# Swaps in a minibinder against a DUF5655 domain-containing protein

The target was a DUF5655 domain-containing protein from Planctomycetota.

Target sequence: MSDFEERLKQAAARGANRASQSMSEADRKKAEQEVLKGLHSKYRLVLSERIEQVMRKVIDLFPGFRFQTVFGESGWGAACMRDDLVLRKGQRENRYSRFEMAVRPLNEFYVLDLQAKGTIANRELLTRSFYQPLGEVDLDKFKELVEQWSLAYAELYTANR

Starting binder sequence: SVPVIYRDSDGNEREVDWPEVTAEDYAKMSLEELANLMKAGGEAVDRLAERRAREEEERRRRQ

Computed backbone of the complex, before any changes:
């Protein structure tokens, strides 16, 4: 190995060592928090799109439901709802049904938190939640739950409408 | 798609479609590079979410 080649290897090693030492502990912690915040945003985007897809399929199966995008303090996702005026024991009654799924806003625990709530004819008959730490998220599991919870609502709606 | 431009560890600008970047891709990045990507990606998603919220409000006002 030539003397010049040895000097190149030593210079590269010094450069790599200096790069690893250039970031303070505070800067590293801030960078790690930025990574988790971005990951949460990305997962919410992906799941919100899947939630909307599944929600529209629920609407296709049950004419009369209206679609709504959910975005706000409760999270990002979608819902479908309907109102029915029925005559019961000689009185007019409004029956409200709603199925909502959303990914919660980022909180201090840095988790991806998926929630669902299903109301059928004024009765809250479905409540679900599932979360994982952002560094340990299995996104396919969340997509599977979106599907499973939608199937559960469809079954409950048919049985209780 | 969500196109995102970020500065890599060499100081060069790179463009990626953020939903298509995988966990394996993230694992190959330096912490600084990953943080730059994630900051830019989060900002792009925030803009998208704000746009969707405005469009939904306009749609409801017209009904």
């Amino acid at each position: 190995m030539s003397d010049f080649e040895e000097r190149l290897k030593q210079a590269a090693a010094r450069g790599a060592n200096r790069a690893s030492q250039s970031m303070s502990e505070a800067d590293r912690k801030k960078a790690e928090q930025e990574v988790l915040k971005g990951l949460h945003s990305k997962y919410r985007l992906v799941l919100s799109e899947r939630i909307e897809q599944v929600m529209r399929k629920v609407i296709d199966l049950f004419p009369g439901f209206r679609f709504q995008t959910v975005f706000g303090e409760s999270g990002w996702g979608a819902a479908c709802m309907r109102d029915d005026l029925v005559l019961r024991k000689g009185q007019r009654e409004n029956r409200y049904s709603r199925f909502e799924m959303a990914v919660r806003p980022l909180n201090e625990f840095y988790v991806l938190d998926l929630q669902a709530k299903g109301t059928i004819a004024n009765r809250e008959l479905l409540t679900r939640s599932f979360y994982q730490p952002l560094g340990e998220v299995d996104l396919d599991k969340f997509k599977e739950l979106v599907e499973q919870w939608s199937l559960a609502y469809a079954e409950l709606y048919t049985a209780n409408r | 798609s969500v196109p995102v431009i970020y500065r890599d560890s060499d100081g060069n600008e790179r463009e990626v479609d953020w939903p298509e970047v995988t966990a394996e891709d993230y694992a190959k990045m330096s912490l600084e590079e990953l943080a730059n990507l994630m900051k830019a990606g989060g900002e792009a998603v925030d803009r998208l979410a704000e746009r969707r919220a405005r469009e939904e409000e306009e749609r409801r006002r017209r009904q």

All structures and outcomes here came from comparing computed models, not from measurements.

## L48K

L48K was predicted to make the binder less potent than the starting design, which served as the first reference, or best design so far. Binder L48, in the second helix, had only grazed target L45, and with lysine the complex could not be modelled confidently. A charge may have been unwelcome beside that nonpolar side chain.

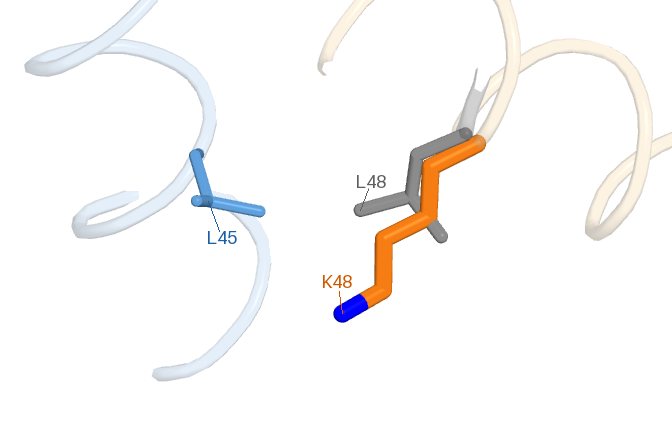
Binder swap L48K beside target L45, with the old side chain in gray, the new one in orange and the target in blue. Dashes in these pictures mark polar contacts in a single prediction; the text follows the consensus of the predictions, so the two can differ.

## V2N, W18E and P19F

Together, V2N, W18E and P19F seemed to hurt predicted binding badly. Among these binder loop residues, W18 had rested against target G38, S41 and K42 and made a backbone hydrogen bond to K42, while V2 and P19 touched the target only lightly. No reliable pose emerged. Losing the aromatic ring at 18 was a plausible cause, but the swaps were not tested separately.

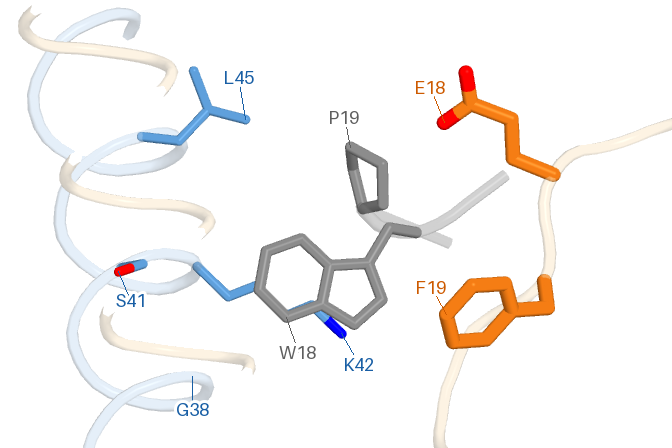
Binder swaps W18E and P19F, laid onto the reference pose, near target G38, S41, K42 and L45.

## A35H

The A35H candidate was modelled as binding far worse than the reference. Binder A35, in the second helix, had set its methyl group against target A31, and the histidine version could not be placed with confidence. Facing alanines let helices approach closely, so there was probably little room for a ring.

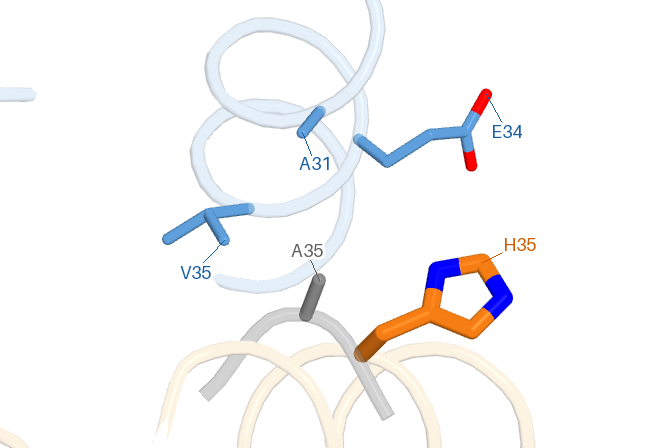
Binder swap A35H with target A31, E34 and V35.

## L31Y, L34I and A35N

Computed binding after L31Y, L34I and A35N was much weaker. In the binder's second helix, L31 had lain against target R28, A31 and E32, L34 against target V35, and A35 against target A31. The candidate's pose was uncertain. Added bulk, polarity and altered branching could each have disturbed this close fit.

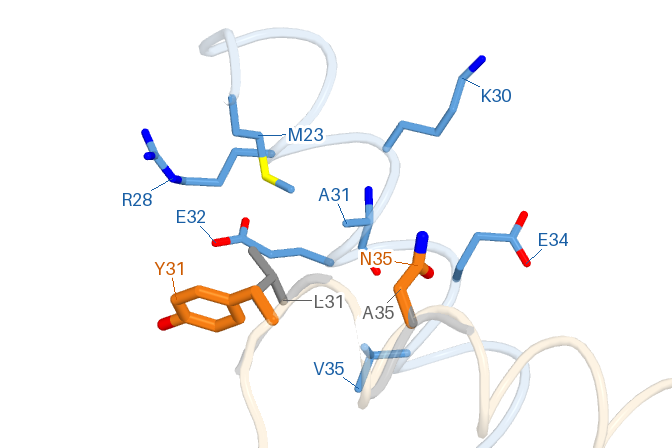
Binder swaps L31Y and A35N, laid onto the reference pose, near target R28, A31, E32 and V35.

## L31F

L31F was expected to leave the binder far less potent than the reference. The leucine's packing on target R28, A31 and E32 gave way to a complex with no dependable arrangement. Since phenylalanine is also hydrophobic, the result suggested that size and shape mattered here: a flat ring cannot fill space as leucine's forked tip does.

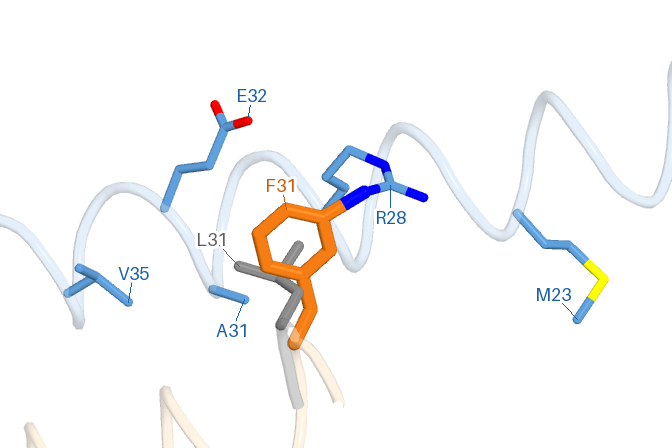
Binder swap L31F among target R28, A31, E32 and V35.

## L34A, L48E and E56Q

The combination of L34A, L48E and E56Q appeared very damaging to predicted binding. Along the binder's second helix, L34 had met target V35, L48 had brushed target L45, and E56 had leaned on target T69. The new contacts could not be established. Shortening one leucine and replacing another with a charge may have cost nonpolar packing, though no single swap could be blamed.

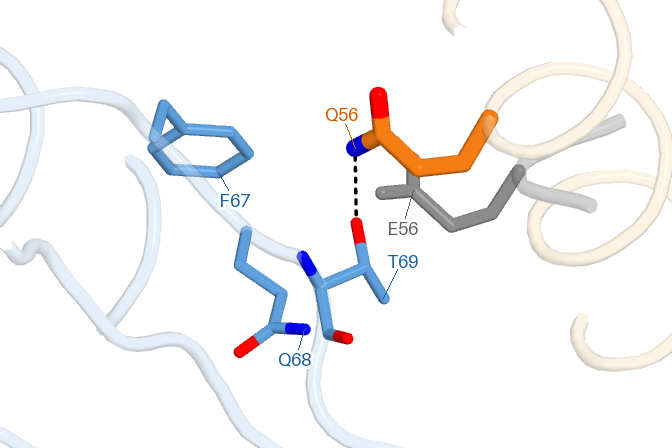
Binder swap E56Q next to target F67, Q68 and T69.

## K39T

For the K39T candidate, the modelled interface bound worse than the reference. Binder K39, in the second helix, had made only glancing contact with target E34, and threonine left the pose in doubt. So light a contact explained little, although a longer-range attraction between lysine and glutamate may have been lost.

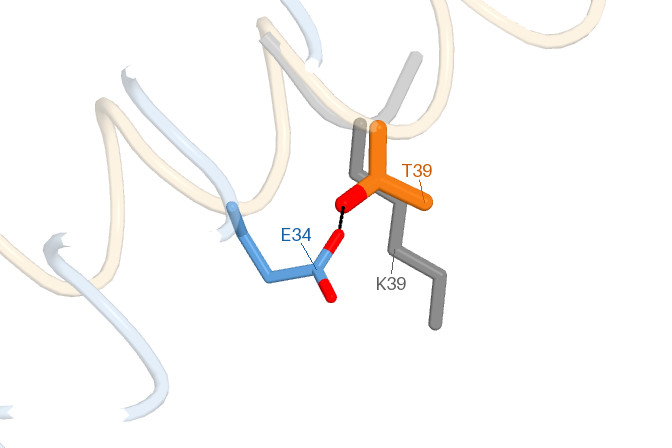
Binder swap K39T opposite target E34.

## L31K

Predicted binding after L31K was far weaker. Binder L31 had packed against target R28, A31 and E32, whereas lysine yielded no trustworthy placement. Although lysine could in principle pair with that glutamate, it would also sit near the arginine. The site seemed to act as a nonpolar surface, built partly from the carbon stems of charged residues.

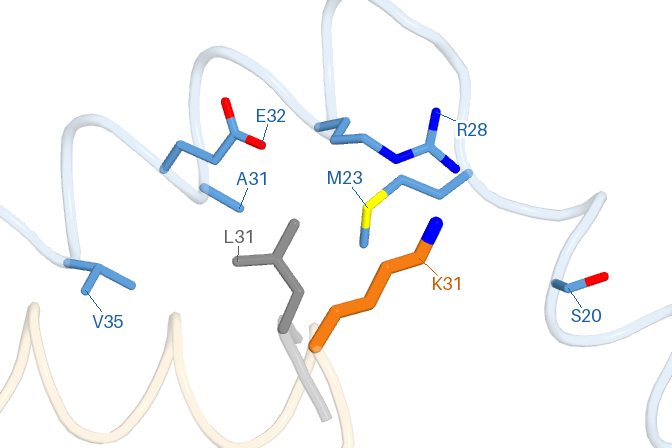
Binder swap L31K, laid onto the reference pose, near target R28, A31, E32 and V35.

## L34F

In the prediction, L34F rendered the binder much less potent than the reference. Binder L34 had sat against target V35, and no convincing pose was found with phenylalanine. As at binder position 31, a larger, stiffer side chain may have kept the helices from settling together.

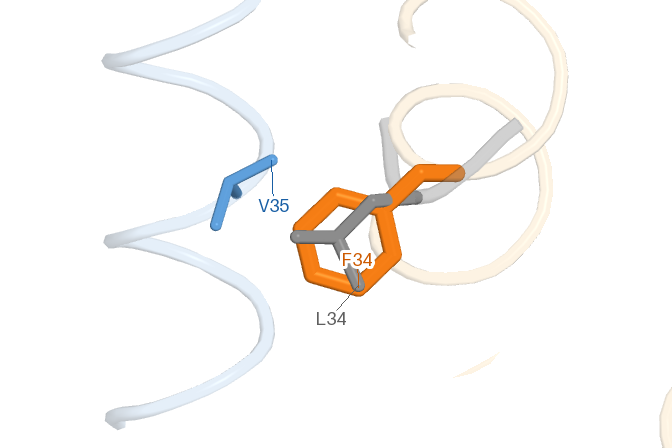
Binder swap L34F facing target V35.

## W18F

W18F seemed to help predicted binding, and this candidate became the reference. In the binder's loop, tryptophan had contacted target G38, S41 and K42, with a backbone hydrogen bond to K42. Phenylalanine kept only the packing on K42, so the contacts did not explain the gain. Perhaps the smaller ring was easier to accommodate.

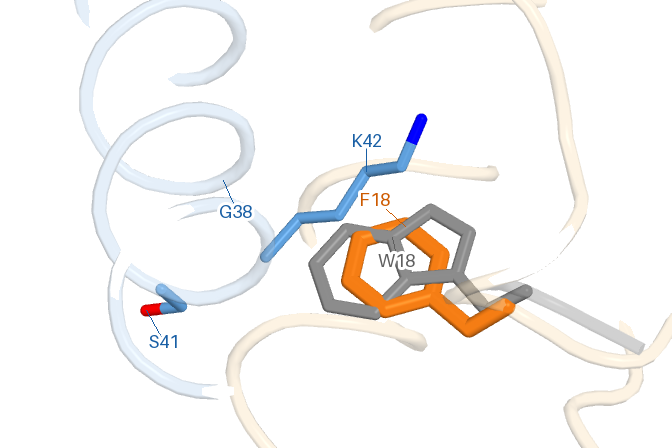
Binder swap W18F with target G38, S41 and K42.

## A49L

With A49L added, the interface was predicted to bind better, and the new reference carried both W18F and A49L. Binder A49, in the second helix, had touched target F71 and W76; leucine instead lay against target R44 and L45. Binder E50 picked up target F71, binder R52 regained a salt bridge to target E49 seen in the starting design, and binder V45 lost target W76. The longer nonpolar side chain may have seated this stretch more snugly against the target helix.

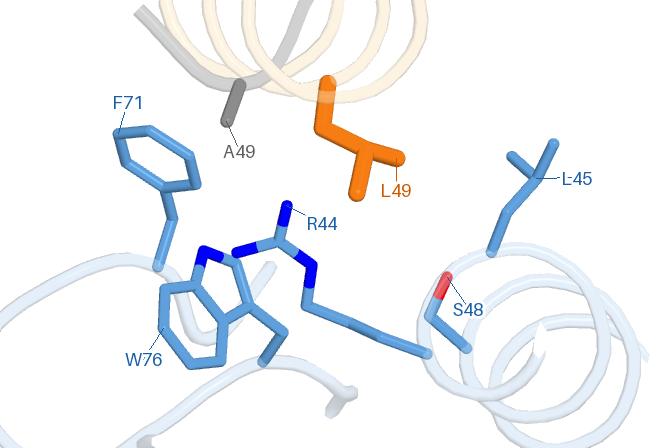
Binder swap A49L among target R44, L45, F71 and W76.

## V45Q, E50W and R52Y

Modelled binding after V45Q, E50W and R52Y was much weaker than that of the new reference. In the binder's second helix, V45 had packed on target S41 and L45, E50 had met target F71, and R52 had paired with target E49. No secure pose remained. Tyrosine could not preserve the salt bridge, and the other swaps added bulk, so several causes were possible.

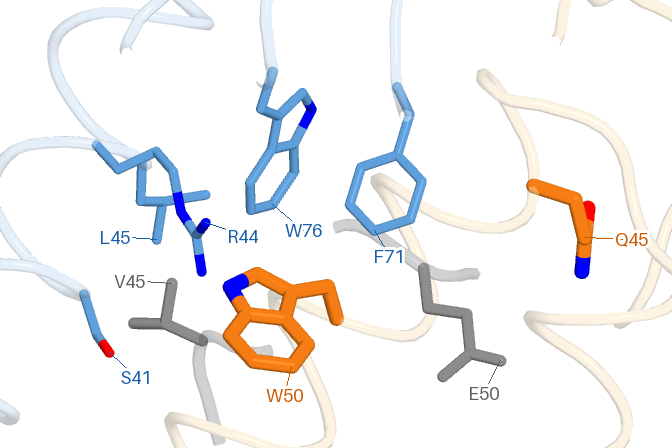
Binder swaps E50W and V45Q near target S41, L45, F71 and W76.

## L34V

L34V was predicted to cut the binder's potency sharply. Valine still touched target V35, as leucine had. Farther along, binder L49 exchanged target L45 for W76, and binder E56 gained target T69. These distant changes hinted that the shorter side chain shifted the whole helix, although they did not clearly account for so large a loss.

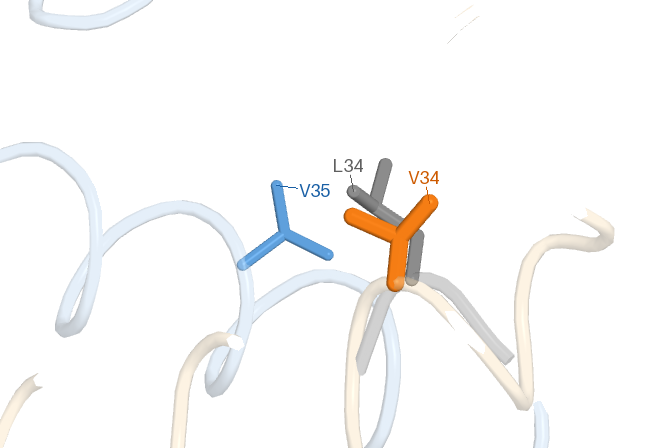
Binder swap L34V facing target V35.

## D46S

D46S looked roughly neutral for computed binding and was not carried forward. Binder D46, in the second helix, had formed a salt bridge with target R44. Serine hydrogen-bonded to the same arginine, while binder L49 lost contact with target L45. One polar interaction apparently stood in for the other, suggesting that the negative charge was dispensable.

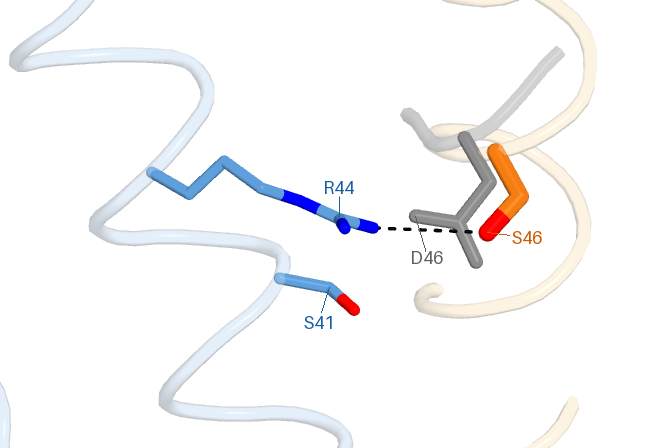
Binder swap D46S beside target S41 and R44.

## L31P

The L31P candidate was predicted to bind far worse than the reference. Where leucine had covered target R28, A31 and E32, proline held no lasting contact. Binder L49 again moved from target L45 to W76, and binder E56 gained target T69. Proline has little reach and lacks a backbone amide hydrogen, so it may have altered the helix as well as vacating the site.

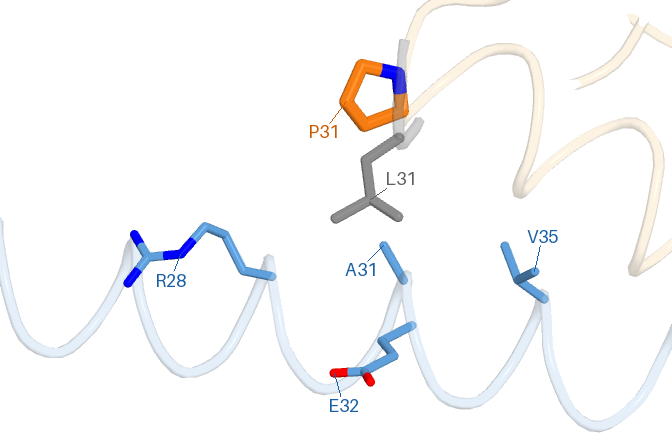
Binder swap L31P with target R28, A31, E32 and V35.

## V45F

Expected binding after V45F was much weaker. Binder V45 had fitted against target S41 and L45, but with phenylalanine the binder had no well-defined position on the target. The helices probably ran too close together here to admit an aromatic ring.

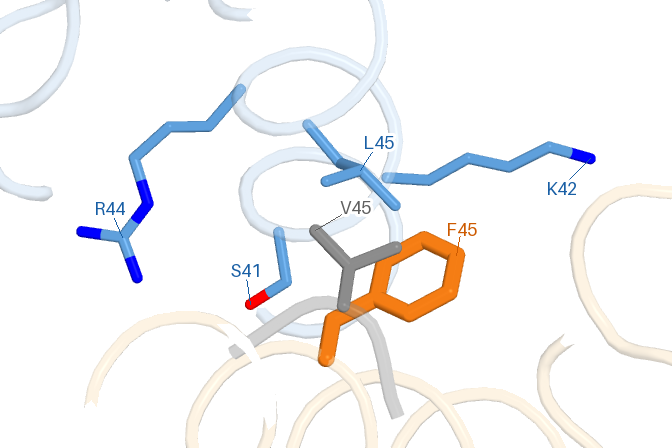
Binder swap V45F against target S41, K42, R44 and L45.

## V45Y, L49E and E56M

V45Y, L49E and E56M together were modelled as making the binder far less potent. Binder V45 had contacted target S41 and L45, binder L49 target R44 and L45, and binder E56 target F67. The new arrangement was too uncertain to read. Crowding at 45 would agree with the V45F result, but trading leucine for a charge at 49, or the swap at 56, could also have contributed.

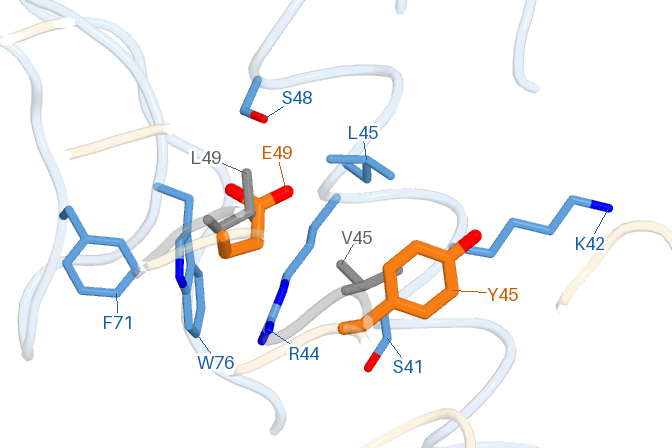
Binder swaps L49E and V45Y near target S41, R44, L45 and W76.

## P19V, V45A and A53R

P19V, V45A and A53R jointly appeared to help predicted binding, and the candidate became the reference. In the binder's loop, V19 skimmed target K42 and L45 as proline had, and also V46. Binder A45 kept valine's contacts with target S41 and L45, while binder R53, later in the same helix, retained target F71 and added W76.

Elsewhere, binder F18 gained a backbone hydrogen bond to target K42, binder D46 a hydrogen bond to target S41, and binder L49 contact with target W76; binder E50 let go of target F71. Alanine may have allowed a closer approach, and arginine's long stem and flat tip suit aromatic surfaces, but the credit could not be divided among the swaps.

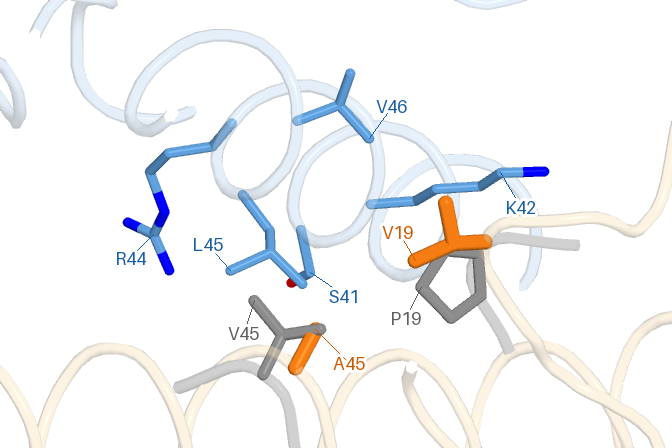
Binder swaps V45A and P19V with target S41, K42, L45 and V46.

## The resulting design and what the target favored

The last candidate was the best overall. It carried W18F, P19V, V45A, A49L and A53R, had a confidently modelled interface, and was predicted to bind far better than the starting design.

Final binder sequence: SVPVIYRDSDGNEREVDFVEVTAEDYAKMSLEELANLMKAGGEAADRLLERRRREEEERRRRQ

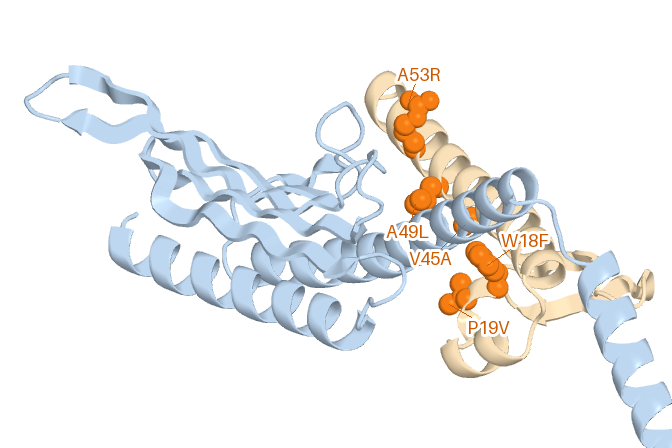
The whole final complex, with the target in pale blue, the binder in pale orange and side chains that differ from the start as orange spheres.

The predictions favored a binder helix fitted closely along the target helix from R28 to E49. At one end, they preferred leucines at binder positions 31 and 34 and alanine at 35, around target A31 and V35. Binder M38, never varied, continued that nonpolar face, and lysine at 39 did better than threonine beside target E34. Around target K42, they favored phenylalanine over tryptophan at binder position 18, supported by hydrogen bonds from the unchanged binder V21 and Y26.

Farther along, the favored binder had a small side chain at 45, a polar partner for target R44 at 46, and leucines at 48 and 49 against target L45. It also had arginine at 52 to pair with target E49, and arginine at 53 against target F71 and W76, though neither arginine was tested alone.

The predictions argued against rings at binder positions 31, 34, 35 and 45, lysine at 31 or 48, proline at 31, and a shortened side chain at 34. Greater size helped in isolation only at 49, so nonpolar side chains seemed useful only where they matched the space available.